Client: What surface does this nanobody cover on its target, an AcrR family transcriptional regulator from the Rhizobium/Agrobacterium group?

Target: MRVKTEKKKNEIISIAGELFLSQGYGSVSMATIAAAVGGSKGTLYGYFSSKEEVFAAFVVSAGQQRWEEFIALEEVPASVEARLMALARRYLRFLLSNEIMSVNRLVIAEAGRFPELGKIFYDNGPKSVIGVIASTLQQSAETGELTIDDPVSEAWRFKSLCEARLVEQCLWGIRSNVTDAEIMENVRPACAIFLKSHRP

Starting nanobody: EVQLVESGGGLVKPGGSLRLSCAASGFTISDAENFWFRQAPGKEREFVSAIEIDGSTRYADSVKGRFTISRDNAKNSLYLQMNSLRAEDTAVYYCVTLLDRGDYLQVYWGQGTLVTVSS

Structure prediction before any mutation:
Amino acid sequence: MRVKTEKKKNEIISIAGELFLSQGYGSVSMATIAAAVGGSKGTLYGYFSSKEEVFAAFVVSAGQQRWEEFIALEEVPASVEARLMALARRYLRFLLSNEIMSVNRLVIAEAGRFPELGKIFYDNGPKSVIGVIASTLQQSAETGELTIDDPVSEAWRFKSLCEARLVEQCLWGIRSNVTDAEIMENVRPACAIFLKSHRP
Amino acid sequence: EVQLVESGGGLVKPGGSLRLSCAASGFTISDAENFWFRQAPGKEREFVSAIEIDGSTRYADSVKGRFTISRDNAKNSLYLQMNSLRAEDTAVYYCVTLLDRGDYLQVYWGQGTLVTVSS
């Protein structure tokens, strides 16, 4: 039995992630990963059962620090307007990070050919993001500050409004290095529309 | 009804130990990703530790080697063993769960338990 270490597992994830991003999901095999790590397939299979497991671990790793910051969102804004602005700002800072944007582009590019890729990505990223947004909206509705029938459905709408123009331009690569001021300029009208549409 | 109830907080001297517990009801704790977060006075909430559905654990750099997250599926409970406690560990500690609802993970927070590390 080989001695497994967290350091070795993270090294494999990092190297595999670079391969996925540079070569595409379809072009990378367990053999490709093993060669890049400098070990045997047997060593790699001691940590991961499949390429899909490696990819799932990569998605989690790529978003881990940003995700932990996002879920820690401070819960005491003075007004529902300030609360939505804070949520939108934190969401876009999360989404527009180089790490998350790179994974997003890869999945969009490859999911048509590899349907499992989209599900792996969704289950390890967007699924949680929607939950955080929905929870915030539900809390605002419970206090009577908003009228919301379906917090999950409205979380998707809120997310889409915040993303309008800016995120798509980044996905296409025609915009990068988005500043906090640019984020706020983009989300302020989104929050205004959302508030107007969900008044008590 | 999903509930998370933390316990085990208190006053402890530097270098001491505490074990925090979080009793879960309304769901099976091993079916969810579970976290400990903390909030020190005047600070933002911060990540402390996580245990994933597959049992994998993660720790903030500030607590690695001193804190251990675990769960007991028979008792449907989450634990945080805190050793070598320091003054900067003083905070309200929160149990957090992400519960799979199909299309999204629903977030639940406990009410928190206070840990004070003081001479």
């Amino acid at each position: 039995m080989r001695v497994k270490t967290e350091k070795k597992k993270n090294e494999i994830i990092s190297i595999a992630g670079e391969l996925f991003l540079s070569q595409g999901y379809g072009s990378v095999s367990m053999a490709t990963i093993a060669a890049a790590v400098g070990g045997s397939k047997g060593t790699l299979y001691g940590y991961f059962s499949s390429k899909e497991e490696v990819f799932a671990a990569f998605v989690v790793s790529a978003g881990q620090q940003r995700w932990e910051e996002f879920i820690a969102l401070e819960e005491v804004p003075a007004s529902v307007e300030a609360r939505l602005m804070a949520l939108a700002r934190r969401y876009l800072r999360f989404l527009l990070s180089n790490e998350i944007m790179s994974v997003n582009r890869l999945v969009i590019a490859e999911a048509g050919r590899f349907p499992e890729l989209g599900k792996i990505f969704y289950d390890n990223g967007p699924k949680s993001v929607i939950g955080v947004i929905a929870s915030t909206l539900q809390q605002s509705a419970e206090t009577g500050e908003l009228t919301i029938d379906d917090p999950v459905s409205e979380a998707w709408r809120f997310k889409s409004l915040c993303e309008a123009r800016l995120v798509e331009q980044c996905l296409w690569g025609i915009r990068s290095n988005v500043t906090d001021a640019e984020i706020m300029e983009n989300v302020r009208p989104a929050c205004a529309i959302f508030l107007k549409s969900h008044r008590p | 009804e999903v509930q998370l109830v933390e316990s085990g907080g208190g006053l402890v001297k530097p270098g001491g130990s505490l074990r925090l517990s979080c009793a879960a009801s309304g769901f099976t704790i091993s079916d969810a990703e579970n976290f400990w977060f903390r909030q020190a006075p005047g600070k933002e909430r911060e990540f402390v530790s996580a245990i994933e559905i597959d049992g994998s654990t993660r720790y903030a750099d500030s607590v690695k080697g001193r804190f251990t997250i675990s769960r007991d599926n028979a008792k449907n409970s989450l634990y945080l063993q805190m050793n070598s406690l320091r003054a900067e560990d003083t905070a309200v500690y929160y149990c957090v769960t992400l519960l799979d609802r199909g299309d999204y993970l629903q977030v639940y927070w406990g009410q928190g338990t206070l840990v004070t590390v003081s001479s």

Consultant: It covers a mostly helical face that mixes hydrophobic side chains, such as Trp67 and Ile71, with charged ones, such as Glu68 and Lys127. Numbering is sequential along each chain, without an antibody scheme. Every structure and outcome here is a computed prediction rather than a measurement.

Client: What does Arg58→Ala do in the binder's CDR2? The arginine rests against target Gln64 and forms a salt bridge with Glu68.

Consultant: It is predicted to be damaging, and no reliable pose emerges. Alanine probably lacks the reach and charge for those partners. The start remains the running best.

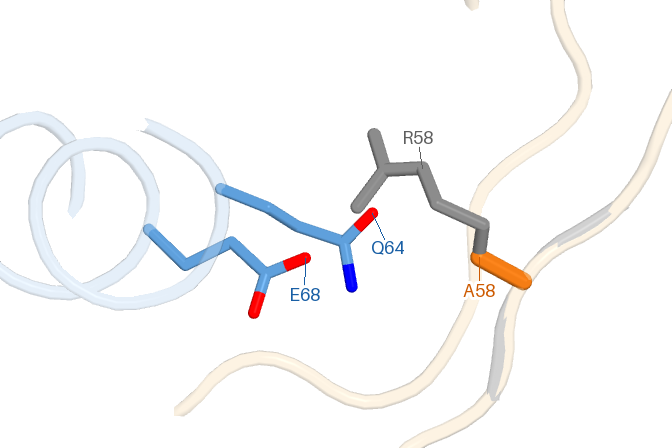
Arg58→Ala overlaid on the earlier pose near Gln64 and Glu68, with the old side chain gray, the new one orange and target residues blue. The close-ups each come from a single predicted structure, whose polar contacts are dashed; some don't hold up in repeat predictions, and the text doesn't count them.

Client: And Phe35→Val + Leu98→Met + Gly102→Glu? Phe35 grazes target Trp67, Leu98 packs against it, and Gly102's backbone hydrogen-bonds to Lys127.

Consultant: Predicted affinity falls, so these are dropped. Without a dependable pose, contacts cannot show which substitution is responsible.

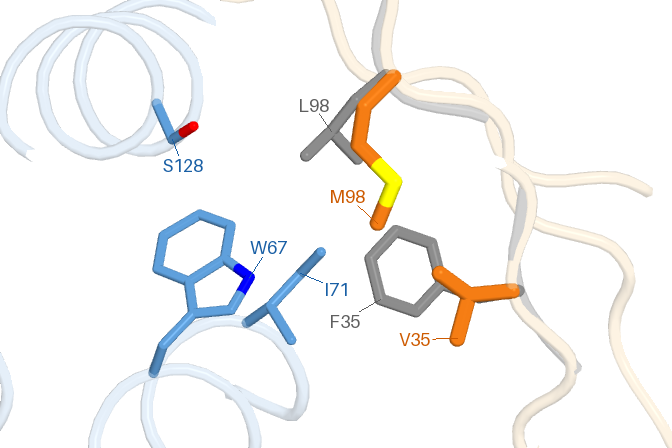
Leu98→Met and Phe35→Val overlaid on the earlier pose near target Trp67, Ile71 and Ser128.

Client: What about Asn34→Met + Asp100→Glu + Leu105→Asn? Asn34 has no stable contact. In CDR3, Asp100 salt-bridges target Lys127, while Leu105 touches Lys127 and Ser128 and pairs with Lys127's backbone.

Consultant: This is computed to be favorable and becomes the running best. The old contacts at these positions persist, Glu100 adds packing against Lys127, and Asn105 hydrogen-bonds to Ser128. Binder Asp54 gains a salt bridge to target Lys9, while binder Gly102 loses its hydrogen bond. No single substitution can take the credit.

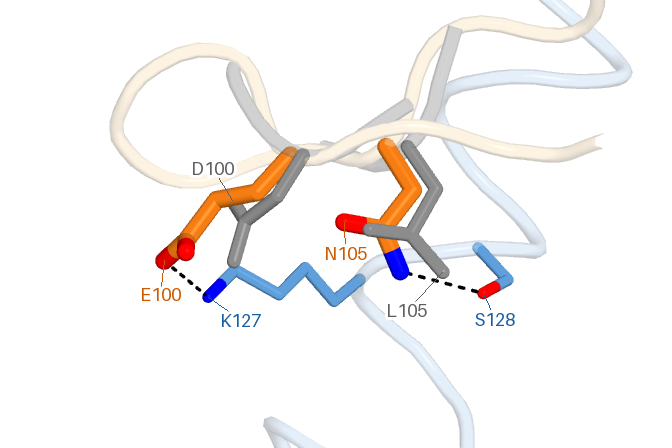
Leu105→Asn and Asp100→Glu beside target Lys127 and Ser128.

Client: How does Ser56→Thr + Glu100→Asp + Asp103→Asn fare? Ser56 brushes target Glu6 and Lys9, Glu100 pairs with Lys127, and Asp103's backbone bonds to Tyr122.

Consultant: It is predicted to be tolerated, leaving the running best unchanged. Asp100 keeps the salt bridge with less packing, and Asn103 keeps the backbone bond, so these conservative changes seem to preserve the useful chemistry.

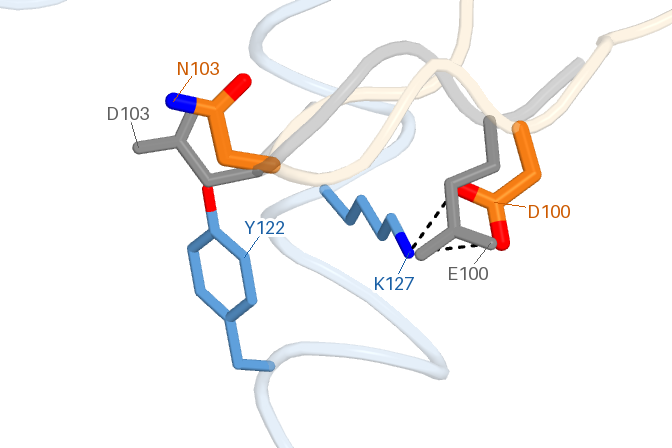
Asp103→Asn and Glu100→Asp beside target Tyr122 and Lys127.

Client: And Gln106→Phe, where the CDR3 glutamine only skims target Gln138?

Consultant: That is computed to be unfavorable and is not kept. The ring meets target Gly131 and Val152, and binder Tyr104 reaches target Trp156. However, binder Asp54 and Leu98 lose their respective contacts with Lys9 and Ser128, which may outweigh the gains.

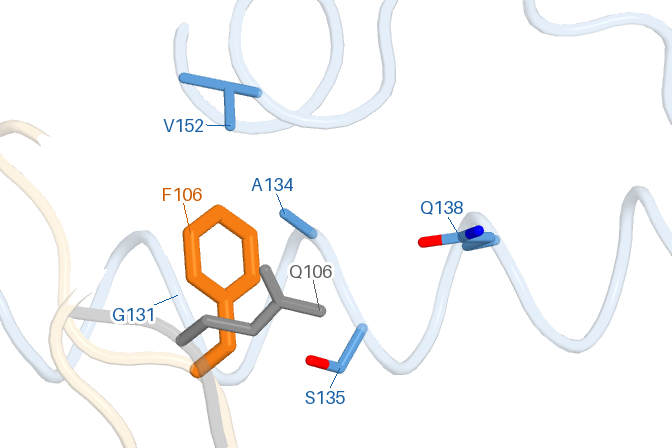
Gln106→Phe near target Gly131, Gln138 and Val152.

Client: What of Arg58→Thr + Asp103→Ile + Tyr104→Asn? Arg58 engages target Gln64 and Glu68, Asp103 bonds to Tyr122, and Tyr104 lies against Ile130 and Val152.

Consultant: Predicted affinity falls sharply, and the running best stands. The variant cannot be placed reliably. Removing both a salt bridge and aromatic packing is a plausible cause.

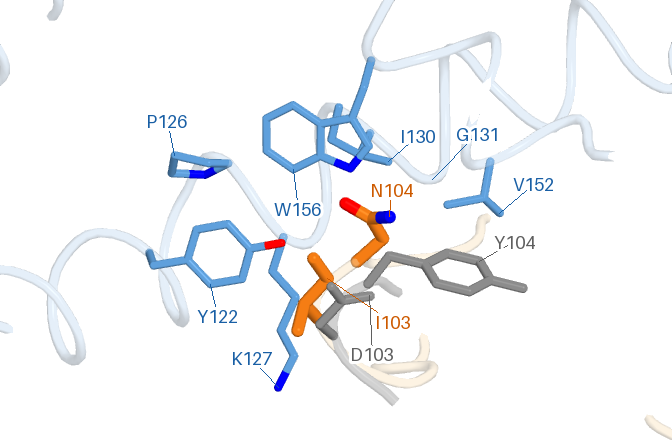
Tyr104→Asn and Asp103→Ile overlaid on the earlier pose near target Tyr122, Ile130 and Val152.

Client: How about Glu33→Asn + Glu52→Tyr + Val107→Asn? Glu33 has no lasting contact, Glu52 grazes target Gln64, and Val107 sits against Val132.

Consultant: Predicted affinity stays about level, so none is adopted. Tyr52 hydrogen-bonds to target Gln64 and Glu68, and Asn107 to Ser135. The new bonds may merely offset the lost hydrophobic contact and the cost of shedding water.

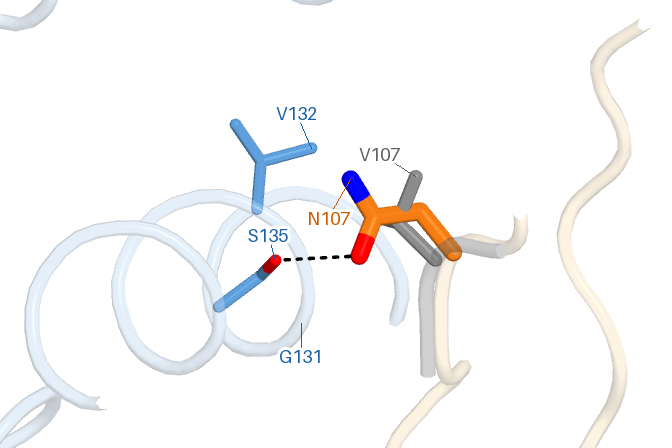
Val107→Asn near target Gly131, Val132 and Ser135.

Client: And Asn105→Leu? The asparagine touches target Lys127 and Ser128, hydrogen-bonding to the lysine's backbone and to the serine.

Consultant: Restoring leucine is predicted to be advantageous, giving a new running best. The pose shifts: Leu105 nestles against target Trp67, Ser128, Gly131 and Val132, with backbone bonds to Gly131 and Ser135. Binder Glu44 gains salt bridges to target Arg89 and Arg93, while binder Glu100 leaves Lys127. A nonpolar side chain probably suits this largely hydrophobic patch, even though asparagine arrived in a favorable combination.

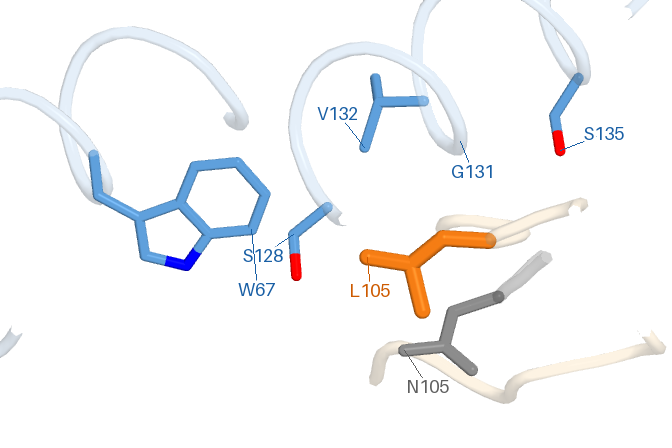
Asn105→Leu near target Trp67, Gly131 and Val132, with the old binder overlaid on the new pose.

Client: What happens with Phe35→Leu + Arg58→Ser + Leu98→Ile? Phe35 and Leu98 now touch target Ile71, Leu98 also meets Trp67, and Arg58 still holds Gln64 and Glu68.

Consultant: It is predicted to be severely damaging and is set aside. No trustworthy pose results, perhaps because the salt bridge disappears as the hydrophobic side chains change shape.

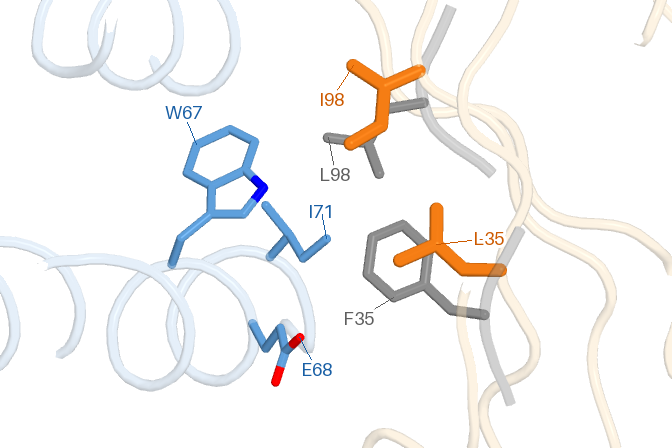
Leu98→Ile and Phe35→Leu near target Trp67, Glu68 and Ile71.

Client: And Glu100→Trp, with the glutamate now lacking a steady partner?

Consultant: Predicted affinity rises, and this becomes the running best. Trp100 lies across target Lys127, Ser128 and Gly131, and binder Tyr104 gains contact with Ser135. The broad ring probably covers enough helix surface to outweigh some lost polar contacts, including the salt bridge to target Arg93.

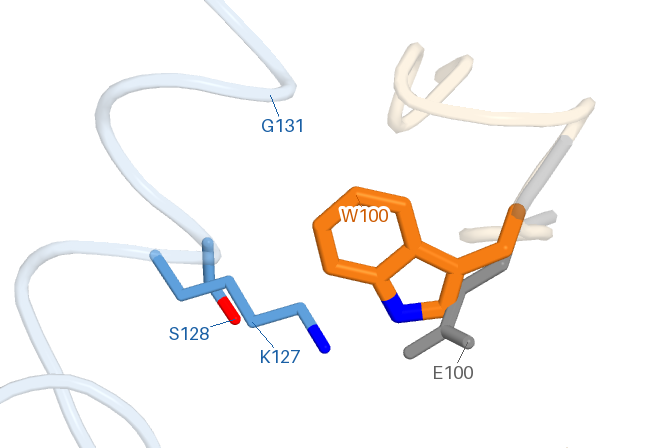
Glu100→Trp beside target Lys127, Ser128 and Gly131.

Client: What does Gln106→Phe do in this background, where the glutamine brushes target Ser135 and Gln139?

Consultant: It is computed to be strongly unfavorable, so glutamine stays. Phe106 packs against target Ala134, Ser135 and Val152. These added contacts do not explain the drop.

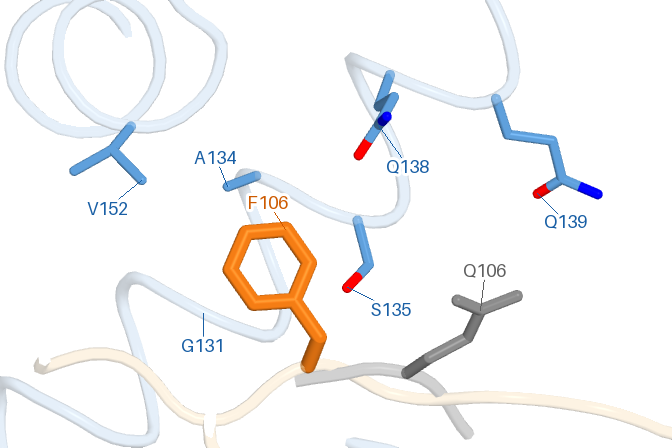
Gln106→Phe near target Ala134, Ser135 and Val152.

Client: How about Tyr104→Ile? The tyrosine covers target Ala134, Ser135, Gln138, Pro151 and Val152, and hydrogen-bonds to Gln138.

Consultant: Isoleucine is predicted to be tolerated, though the running best keeps tyrosine. It loses the hydrogen bond and the Val152 contact but retains the rest, suggesting that the bond is dispensable.

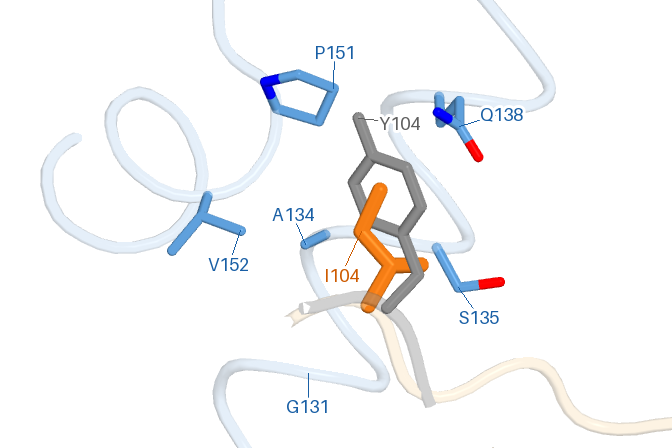
Tyr104→Ile near target Ala134, Ser135, Gln138 and Pro151.

Client: And Phe35→Val + Trp100→Asp + Leu105→Gln? Phe35 meets target Ile71, Trp100 spans Lys127, Ser128 and Gly131, and Leu105 sits by Trp67 and Val132.

Consultant: Predicted affinity falls steeply, and nothing carries forward. The pose is uncertain, but shrinking one hydrophobic side chain and making the others polar probably strips away central packing.

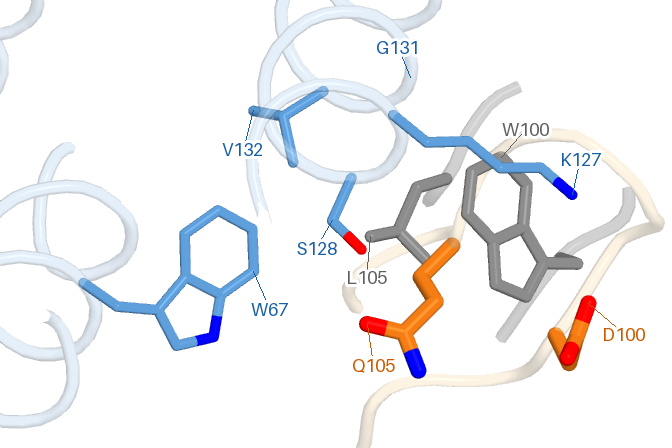
Leu105→Gln and Trp100→Asp overlaid on the earlier pose near target Trp67, Lys127 and Val132.

Client: What about Thr57→His, at a CDR2 position with no stable target contact?

Consultant: The change is computed to be neutral, so threonine remains. Histidine finds no steady partner either, although binder Glu44 regains its salt bridge to target Arg93.

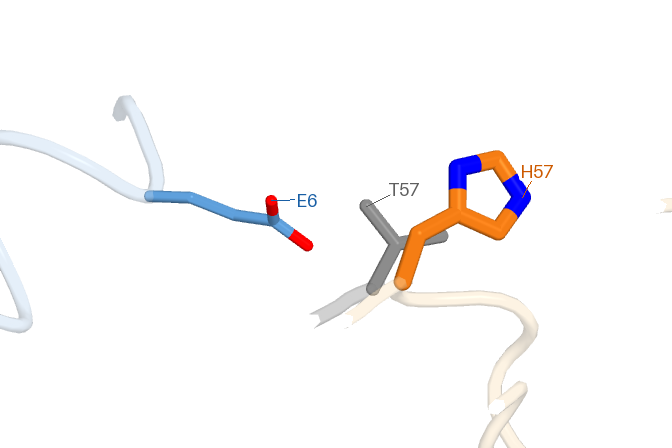
Thr57→His with target Glu6.

Client: And Thr57→Asn, replacing the same unengaged threonine?

Consultant: Predicted affinity hardly moves, and the running best holds. Asparagine also makes no lasting contact, suggesting that this position contributes little.

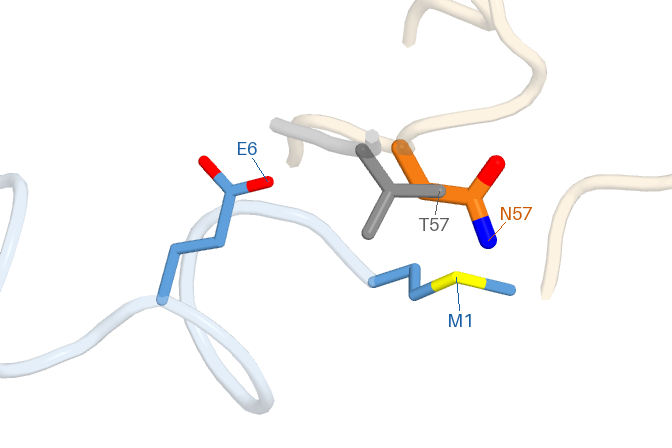
Thr57→Asn with target Met1 and Glu6.

Client: How does Arg58→Trp + Tyr104→Leu + Leu105→Asn fare? Arg58 pairs with target Glu68, Tyr104 covers the patch around Gln138, and Leu105 contacts Trp67 and Val132.

Consultant: It is predicted to be highly damaging and is discarded. There is no credible pose. Losing the charge pair and the hydrophobic contact at 105 would fit earlier variants, though the individual effects cannot be separated.

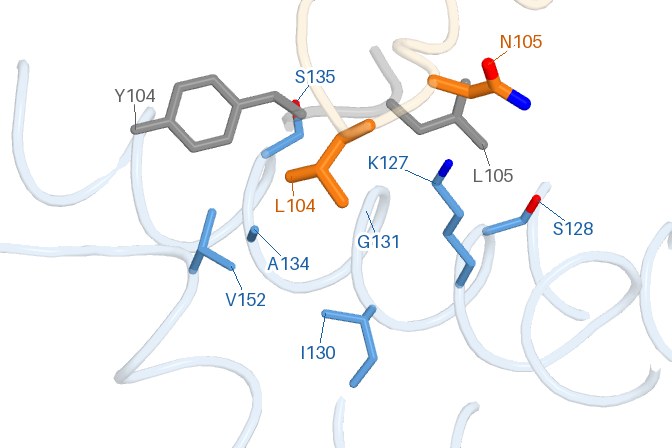
Leu105→Asn and Tyr104→Leu overlaid on the earlier pose near target Ser128, Gly131, Ser135 and Val152.

Client: Which design is best overall?

Consultant: The one carrying Asn34→Met + Asp100→Trp relative to the start. Its predicted affinity is far higher, and its interface is modelled with confidence. Met34 is never changed alone, so its contribution is unknown.

Final nanobody: EVQLVESGGGLVKPGGSLRLSCAASGFTISDAEMFWFRQAPGKEREFVSAIEIDGSTRYADSVKGRFTISRDNAKNSLYLQMNSLRAEDTAVYYCVTLLWRGDYLQVYWGQGTLVTVSS

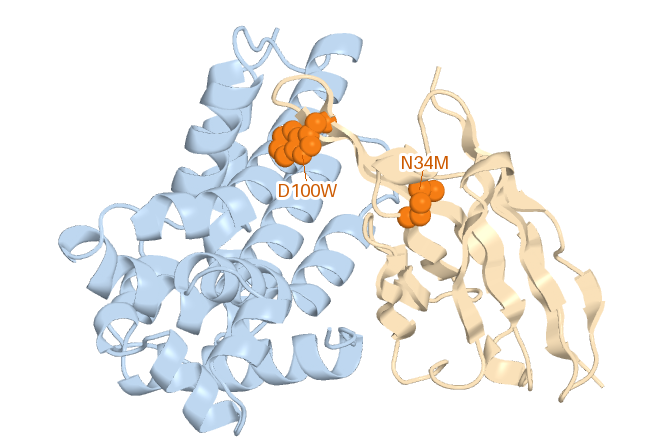
The final complex, with the target pale blue, the binder pale orange and side chains that differ from the start as orange spheres.

Client: So what does this target want from a binder?

Consultant: The predictions favor broad hydrophobic packing beside a charge pair. Binder Phe35, Phe37 and Leu98 cover the target's Trp67 and Ile71 patch, while binder Arg58 supplies a long, positive side chain for target Glu68. In CDR3, they favor leucine at 105 against target Trp67 and Val132, tryptophan at 100 over Lys127, Ser128 and Gly131, and a bulky residue such as tyrosine or isoleucine at 104. Binder position 57 appears permissive. The predictions argue against replacing Arg58, since every variant lacking it fares worse, against making 100 and 105 polar in the final pose, and against phenylalanine at 106, despite the contacts it adds.